# Minibinder mutations against a DUF1476 protein

The target is a DUF1476 domain-containing protein from Phycisphaerae.

Target sequence: MSGFSKREDAFENKFAFDAEKRFKVEARRNKLLAQWFGDRAKMSADQIAQYAAELIQHDLKKPGDDDVLKKLAADLKARGVTVSETEVRAEMSRCVQIASEQTANEG

Starting minibinder: SRREELERHFEAALRAAERYLRGRNFDFEEVRRELEELARALGASERFLERAIRLMREEHEKDPEIALAIAFGFFAARARERLEREERQ

Here is the predicted structure of the unmutated complex.
């Protein structure tokens, strides 16, 4: 076994303890964002559920708050929905707060 | 490329999980096998894989999409850490 094996074990142990809550919050945030997006884009409930799945998959492939913000902004523009970047950032922050409270309440 | 290989493994595992979550008659072992291939491609330990699978199973009854996001978040973050480590070398 190479020295990478020992370092990867330590990383994986610390990572597993730190990460579960974060990924729950991120996933819940994305579902809330999809609802907000769909309300503004006048999407059906089925379309909103599909968009939530798209956000979650996007986050899995390209993690980072900026990547989700860029996707939301591009998708709003593509549908002709006028929303300022300031408003999108504010909604992301609100969704993070709600998702964090939901995750904390599961206990 | 390594990125393309990892994306292919991610897609295969996601397709298997979709069949499981969408109510198709499906053995969870197929999802586990696809996650094993992804873990092998990442050089992740068996312990890492088993933890991801356990968390996915525990969350599945509450919210299957959240279960997927948690498990695959572990793998995505692991892939990012490995790619960043390679850039510093």
């Amino acid at each position: 076994m190479s020295g990478f094996s020992k370092r990867e074990d330590a990383f994986e142990n610390k990572f597993a303890f730190d990460a579960e809550k974060r990924f729950k919050v991120e996933a819940r945030r994305n579902k809330l964002l999809a609802q907000w997006f769909g309300d503004r884009a006048k999407m059906s409930a089925d379309q909103i559920a599909q968009y939530a799945a798209e956000l979650i998959q996007h986050d899995l492939k390209k993690p980072g708050d900026d990547d989700v913000l860029k996707k939301l902004a591009a998708d709003l523009k593509a549908r002709g929905v006028t929303v300022s970047e300031t408003e999108v950032r504010a909604e992301m922050s609100r969704c993070v707060q709600i998702a964090s409270e939901q995750t904390a309440n599961e206990g | 490329s390594r990125r393309e290989e990892l994306e292919r493994h991610f897609e295969a595992a996601l397709r298997a999980a979709e069949r499981y979550l969408r109510g198709r008659n499906f053995d969870f072992e197929e999802v586990r096998r696809e996650l094993e291939e992804l873990a092998r491609a990442l050089g992740a330990s068996e312990r890492f894989l088993e933890r991801a699978i356990r968390l996915m199973r525990e969350e599945h009854e509450k919210d299957p999409e959240i279960a997927l996001a948690i498990a695959f978040g572990f793998f995505a973050a692991r892939a990012r850490e490995r790619l960043e480590r390679e850039e510093r070398q």

Every structure and binding outcome here is a computational prediction, not an assay result.

## Around target Lys31 and Glu12

Round 1 combines p.Asp63Trp, p.Arg82Asn and p.Gln89Thr. Binder Asp63 forms a salt bridge with target Lys31, Arg82 grazes target Glu8, and Gln89 has no lasting contact. The modeled complex suggests that this set loosens binding versus the running best, the starting design. No reliable placement emerges. Tryptophan cannot replace the charge pair, which may contribute.

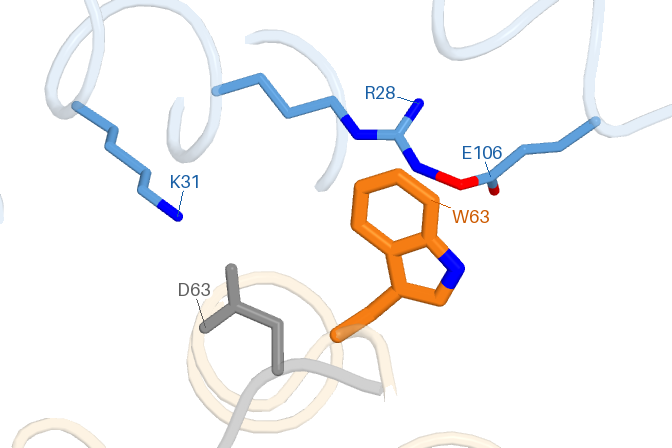
p.Asp63Trp near target Arg28, Lys31 and Glu106, with the old side chain gray, the new one orange and target residues blue. Dashes in these pictures mark polar contacts in a single prediction; a bond that most other predictions lack is treated as absent in the text.

Round 2 tries p.Glu11Arg, p.Ala77Lys and p.Arg78Lys. Binder Glu11 pairs with target Lys61, Ala77 rests on target Phe15, and Arg78 bridges target Glu8 and Glu12 while touching Phe11. The thing to know is that the predicted interaction weakens. The pose is uncertain; reversing a paired charge and putting lysine against an aromatic ring are both plausible costs.

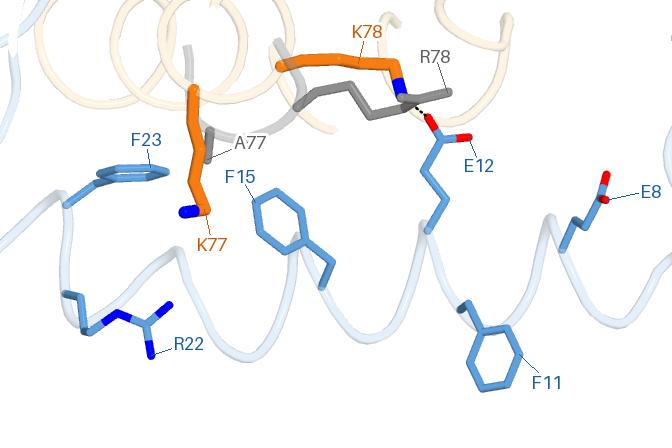
p.Arg78Lys and p.Ala77Lys near target Glu8, Phe11, Glu12 and Phe15.

Round 3 makes p.Ile66Thr, p.Ala77Thr and p.Arg80Met. Binder Ile66 lies against target Ala27, Arg28 and Lys31, Ala77 against target Phe15, and Arg80 against target Pro63. With these in place, predicted binding is weaker than for the running best. No dependable complex forms, perhaps because threonine brings hydroxyls into nonpolar contacts.

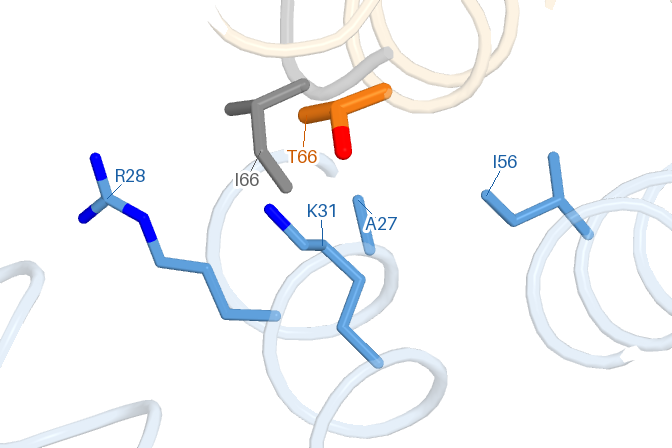
p.Ile66Thr near target Ala27, Arg28 and Lys31.

Round 4 brings p.Leu55His, p.Asp63Asn and p.Arg80Lys, at positions touching target Glu20, Lys31 and Pro63, respectively. Checked in silico, it looks like a downgrade. The binder finds no clear seat. Asparagine keeps aspartate's shape without its charge, so the salt bridge may matter, though the other mutations cloud that reading.

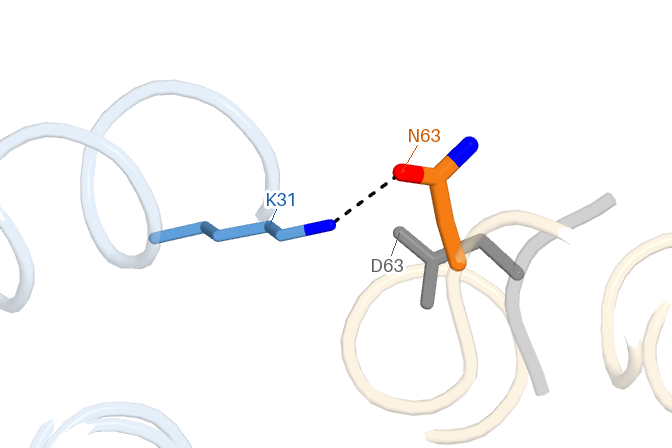
p.Asp63Asn beside target Lys31.

Round 5 joins p.Gly43Ala, p.Phe48Met and p.Asp63Lys. Binder Gly43 has no regular contact, Phe48 covers target Glu12 and Phe15, and Asp63 pairs with target Lys31. The predicted effect is unfavorable for binding. The placement is unresolved, possibly because lysine repels target Lys31 and methionine lacks the flat packing face of a ring.

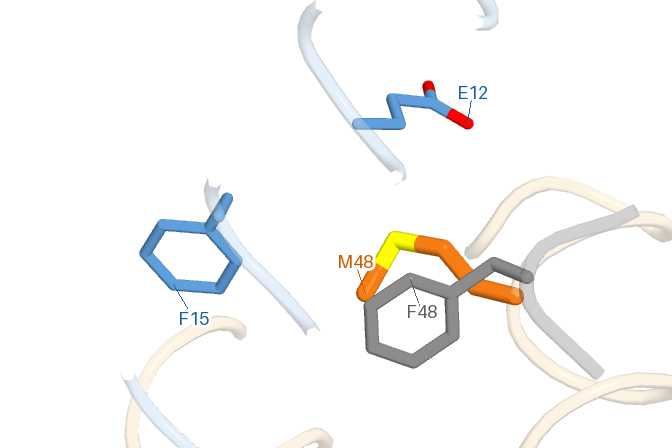
p.Phe48Met near target Glu12 and Phe15.

## Binder helix 4 and target Phe15

Round 6 tests p.His60Lys, p.Glu65Asp and p.Phe74Ile. Binder His60 has no steady partner, Glu65 touches target Ile56, and Phe74 spans target Phe15, Ala16, Ala19, Glu20 and Phe23. If these were made, binding would probably improve, so they enter the running best. Asp65 adds a salt bridge to target Lys31, Ile74 touches only target Ala19 and Glu20, and Lys60 stays free. Binder Arg47 gains a bridge to target Asp9. New charge pairs and reduced bulk may together seat the helices better.

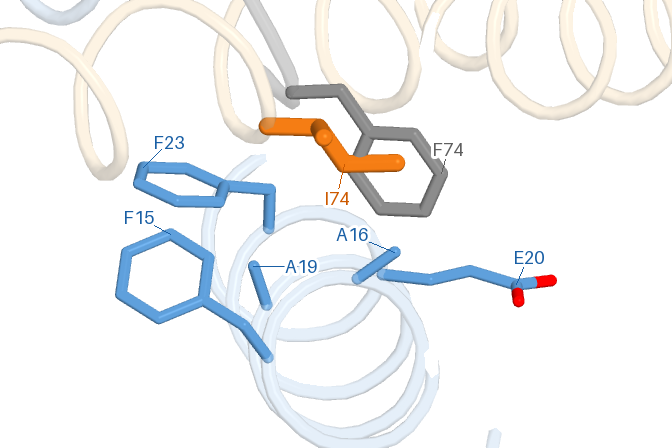
p.Phe74Ile among target Phe15, Ala16, Ala19, Glu20 and Phe23.

Round 7 pairs p.Asn25Asp with p.Arg78Lys. Binder Asn25 has no lasting contact, while Arg78 bridges target Glu12 and touches Phe15. The modeled complex suggests much tighter binding, and both are carried forward. Lys78 keeps only the bridge, and Asp25 gains no partner. Elsewhere, binder Leu21 settles onto target Ile56 and Gln57, with a backbone hydrogen bond to the latter, so the benefit may be indirect.

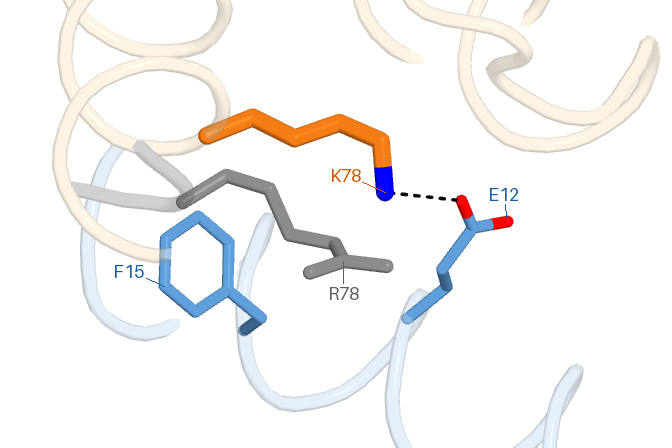
p.Arg78Lys near target Glu12 and Phe15.

Round 8 restores starting residues through p.Lys60His, p.Asp65Glu and p.Lys78Arg. Binder Lys60 is free, Asp65 pairs with target Lys31, and Lys78 with target Glu12. The point to note is that the predicted interaction weakens sharply. Both bridges survive and Arg78 regains target Phe15, but binder Leu21 loses its contacts. Side-chain length may affect how the whole binder sits.

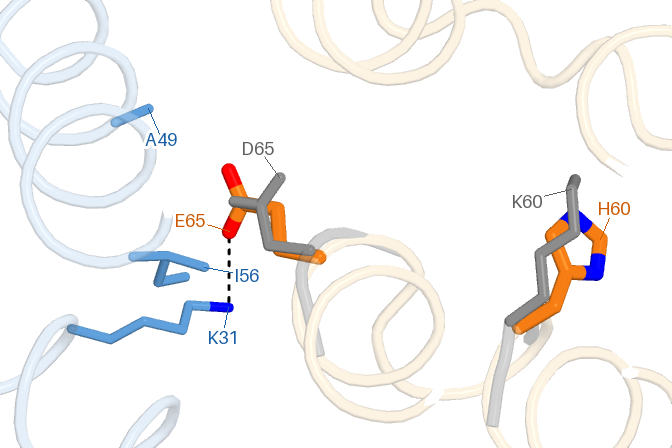
p.Asp65Glu and p.Lys60His with target Lys31, Ala49 and Ile56.

Round 9 makes p.Gly73Ala and p.Lys78Val. Binder Gly73 skims target Phe23 and Leu60, and Lys78 bridges target Glu12. With these in place, predicted binding is far weaker than for the running best. Ala73 meets target Phe23 and Val78 meets target Phe15, but the bridge disappears and binder Leu21 leaves target Gln57. The added nonpolar contact apparently does not compensate.

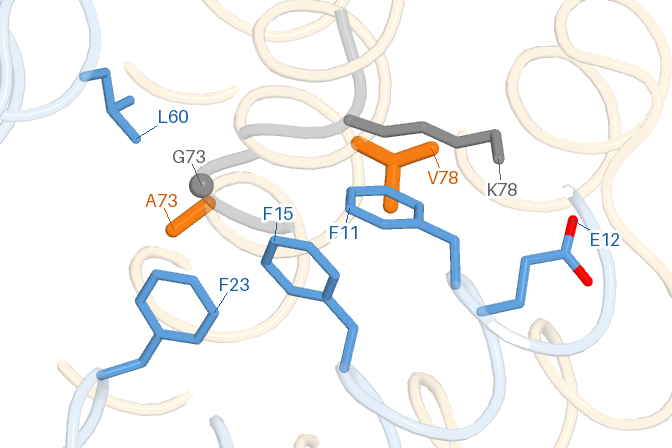
p.Lys78Val and p.Gly73Ala near target Glu12, Phe15, Phe23 and Leu60.

Round 10 tries p.Ala17Val and p.Lys78Gly. Binder Ala17 brushes target Gln57 and Leu60, while Lys78 holds target Glu12. Checked in silico, this looks like a major downgrade. No trustworthy pose remains. Glycine removes the charge and may destabilize the helix, while valine may crowd its neighbors.

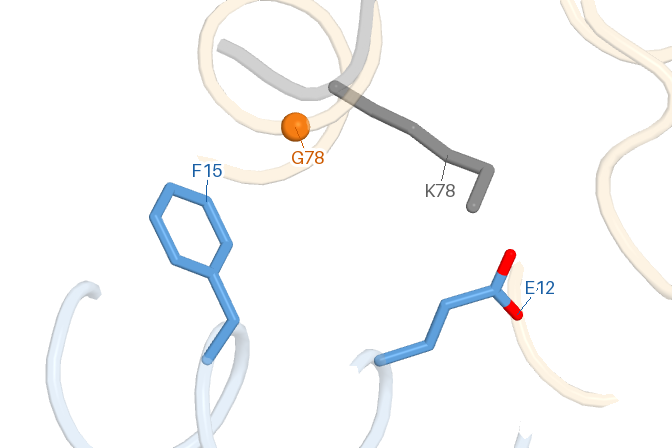
p.Lys78Gly near target Glu12 and Phe15.

## Around target Glu20, Phe23 and Lys24

Round 11 combines p.Leu55Ile and p.Ile70Glu. Both old residues touch target Glu20, and Ile70 also touches target Lys24. The predicted effect is about neutral, and the running best stands. The pose shifts, with Ile55 still on target Glu20. Glu70 bridges target Lys24 but sits near the like-charged Glu20, so attraction and repulsion may cancel. Binder Leu21 loses its contacts here too, so these alone cannot explain the earlier swings.

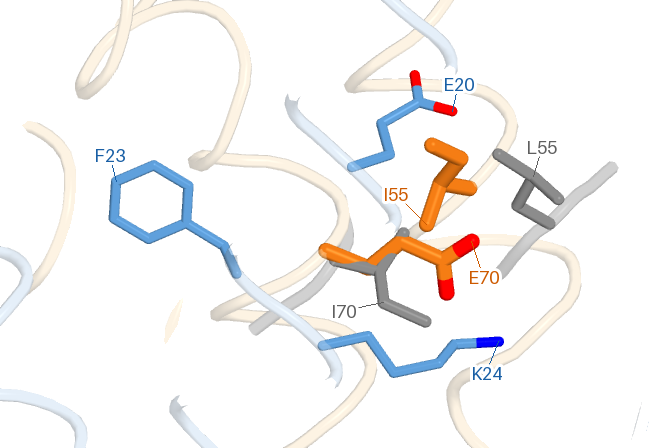
p.Ile70Glu and p.Leu55Ile near target Glu20, Phe23 and Lys24.

Round 12 brings p.Gly23Ala, p.Ala71Gly and p.Arg85Glu. Binder Gly23 grazes target Ala49 and Ala53, and the other two have no regular partners. If these were made, binding would probably improve greatly, and all join the running best. None of the new residues holds a steady contact, but binder Phe48 gains target Phe15 and binder Phe72 gains target Leu60. Subtle repacking is possible, though the contacts do not explain so large a gain.

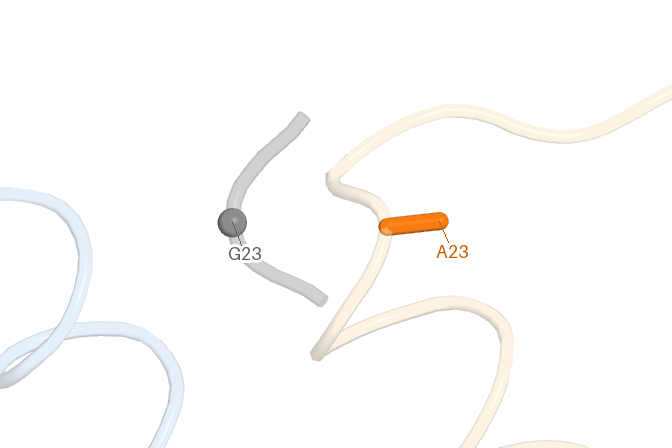
p.Gly23Ala, with the old binder laid onto the new pose and no target residue close enough to draw.

Round 13 tests p.Ile70Val, p.Gly73Ala and p.Ala77Tyr. Binder Ile70 touches target Glu20 and Lys24, Gly73 skims target Phe23 and Leu60, and Ala77 rests on target Phe15 and Phe23. The modeled complex suggests looser binding than for the running best. Val70 trades target Glu20 for Phe23, which Ala73 also meets, while Tyr77 keeps only target Phe15. Extra bulk at 73 and 77 may hold helix 4 away.

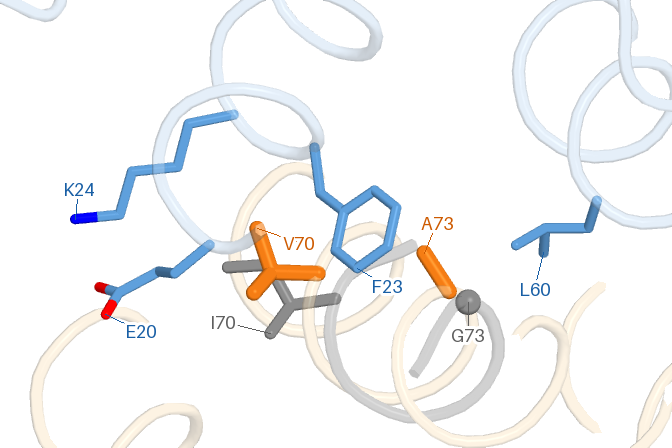
p.Ile70Val and p.Gly73Ala near target Glu20, Phe23, Lys24 and Leu60.

Round 14 makes p.Arg51His, p.Ile66Met and p.Phe72Lys. Binder Arg51 lightly meets target Asn13, Ala16 and Phe17, Ile66 lies on target Ala27 and Lys31, and Phe72 covers target Leu60. What matters is that the predicted interaction weakens greatly. No convincing complex emerges. Replacing a ring with a charge against leucine is a likely cost, though it is not isolated.

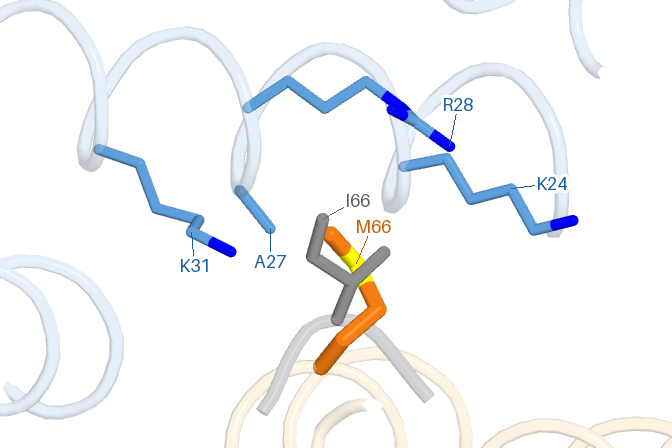
p.Ile66Met near target Lys24, Ala27, Arg28 and Lys31.

## Along the target helix from Phe11 to Arg28

Round 15 joins p.Leu55Phe, p.Lys78Arg and p.Glu81Leu. Binder Leu55 touches target Glu20, while Lys78 and Glu81 both now lie against target Phe15. With these in place, predicted binding is stronger, and they become part of the running best. Phe55 extends to target Ala16, Leu81 covers target Phe11, and Arg78 bridges target Glu12 while touching Phe11 and Phe15. Better nonpolar coverage probably helps. Arginine also featured in the round 8 loss, so its value seems to depend on its surroundings.

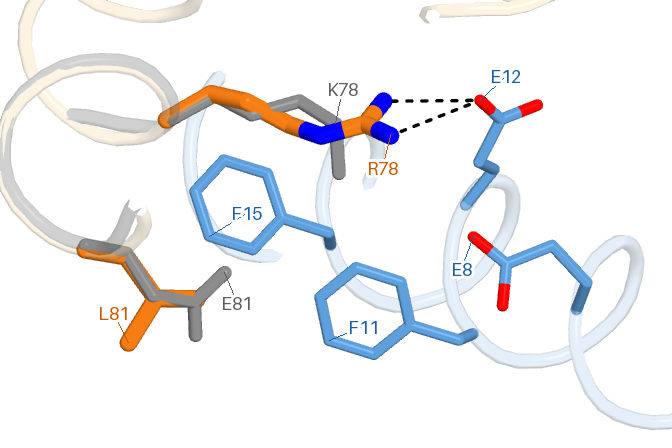
p.Lys78Arg and p.Glu81Leu near target Phe11, Glu12 and Phe15.

Round 16 tries p.Ala17Arg, p.Ile74Met and p.Leu81Asn. Binder Ala17 brushes target Leu60, Ile74 touches target Ala19 and Glu20, and Leu81 covers target Phe11. Checked in silico, this looks like a steep downgrade. Arg17 reaches target Gln57, Met74 trades target Ala19 for Ala16, and Asn81 moves to target Phe15. Losing the leucine's cover may hurt, as may crowding at 17.

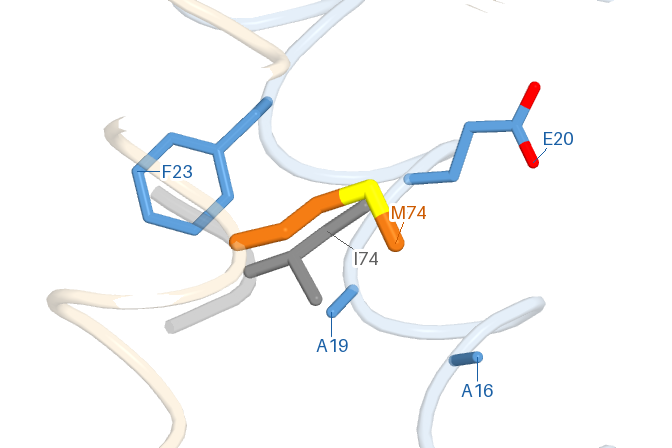
p.Ile74Met near target Ala16, Ala19, Glu20 and Phe23.

Round 17 combines p.Ser45Ala, p.Ile66Glu and p.Ile70Val. Binder Ser45 hydrogen-bonds to target Glu12, Ile66 rests on target Lys24 and Ala27, and Ile70 on target Glu20 and Lys24. The predicted effect is strongly unfavorable for binding. Ala45 keeps only packing, and Val70 adds target Phe23. Glu66 bridges target Arg28 but approaches target Glu106. Lost hydrogen bonds, lost packing at 66 and repulsion plausibly outweigh the new bridge.

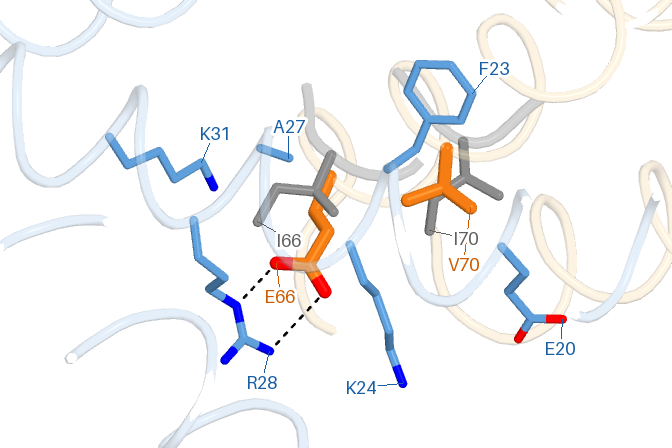
p.Ile66Glu and p.Ile70Val near target Glu20, Phe23, Lys24, Ala27 and Arg28.

## What the target wants

The best design comes from round 15 and carries the mutations of rounds 6, 7, 12 and 15, with position 78 back at arginine. It is predicted to bind far better than the start, with a confidently modeled interface.

Final minibinder: SRREELERHFEAALRAAERYLRARDFDFEEVRRELEELARALGASERFLERAIRFMREEKEKDPDIALAIGFGIFAARARLRLEEEERQ

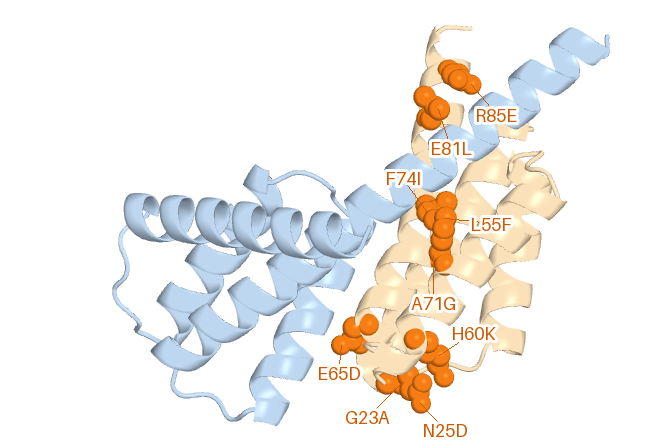
The final complex, with the target pale blue, the binder pale orange and side chains that differ from the start as orange spheres.

Because mutations come in groups, individual preferences remain inferences. The predictions favor nonpolar coverage of the target's helical face: binder Phe48 and Leu81 over target Phe15 and Phe11, Phe55 over target Ala16, and isoleucines at 66, 70 and 74 along the stretch from target Ala19 to Ala27. On the neighboring target helix, binder Leu21 covers Ile56, and binder Leu14 and Phe72 cover Leu60.

Around that core, they favor matched polar partners: aspartates at binder 63 and 65 for target Lys31, Arg47 for target Asp9, and Ser45 plus a long positive side chain at 78 for target Glu12.

They favor keeping binder 17, 73 and 77 small, and avoiding loss of charge at 63 or 78 and polar replacements at 66, 72 or 81. An added salt bridge shows no predicted benefit in the designs where it also brings a like charge close.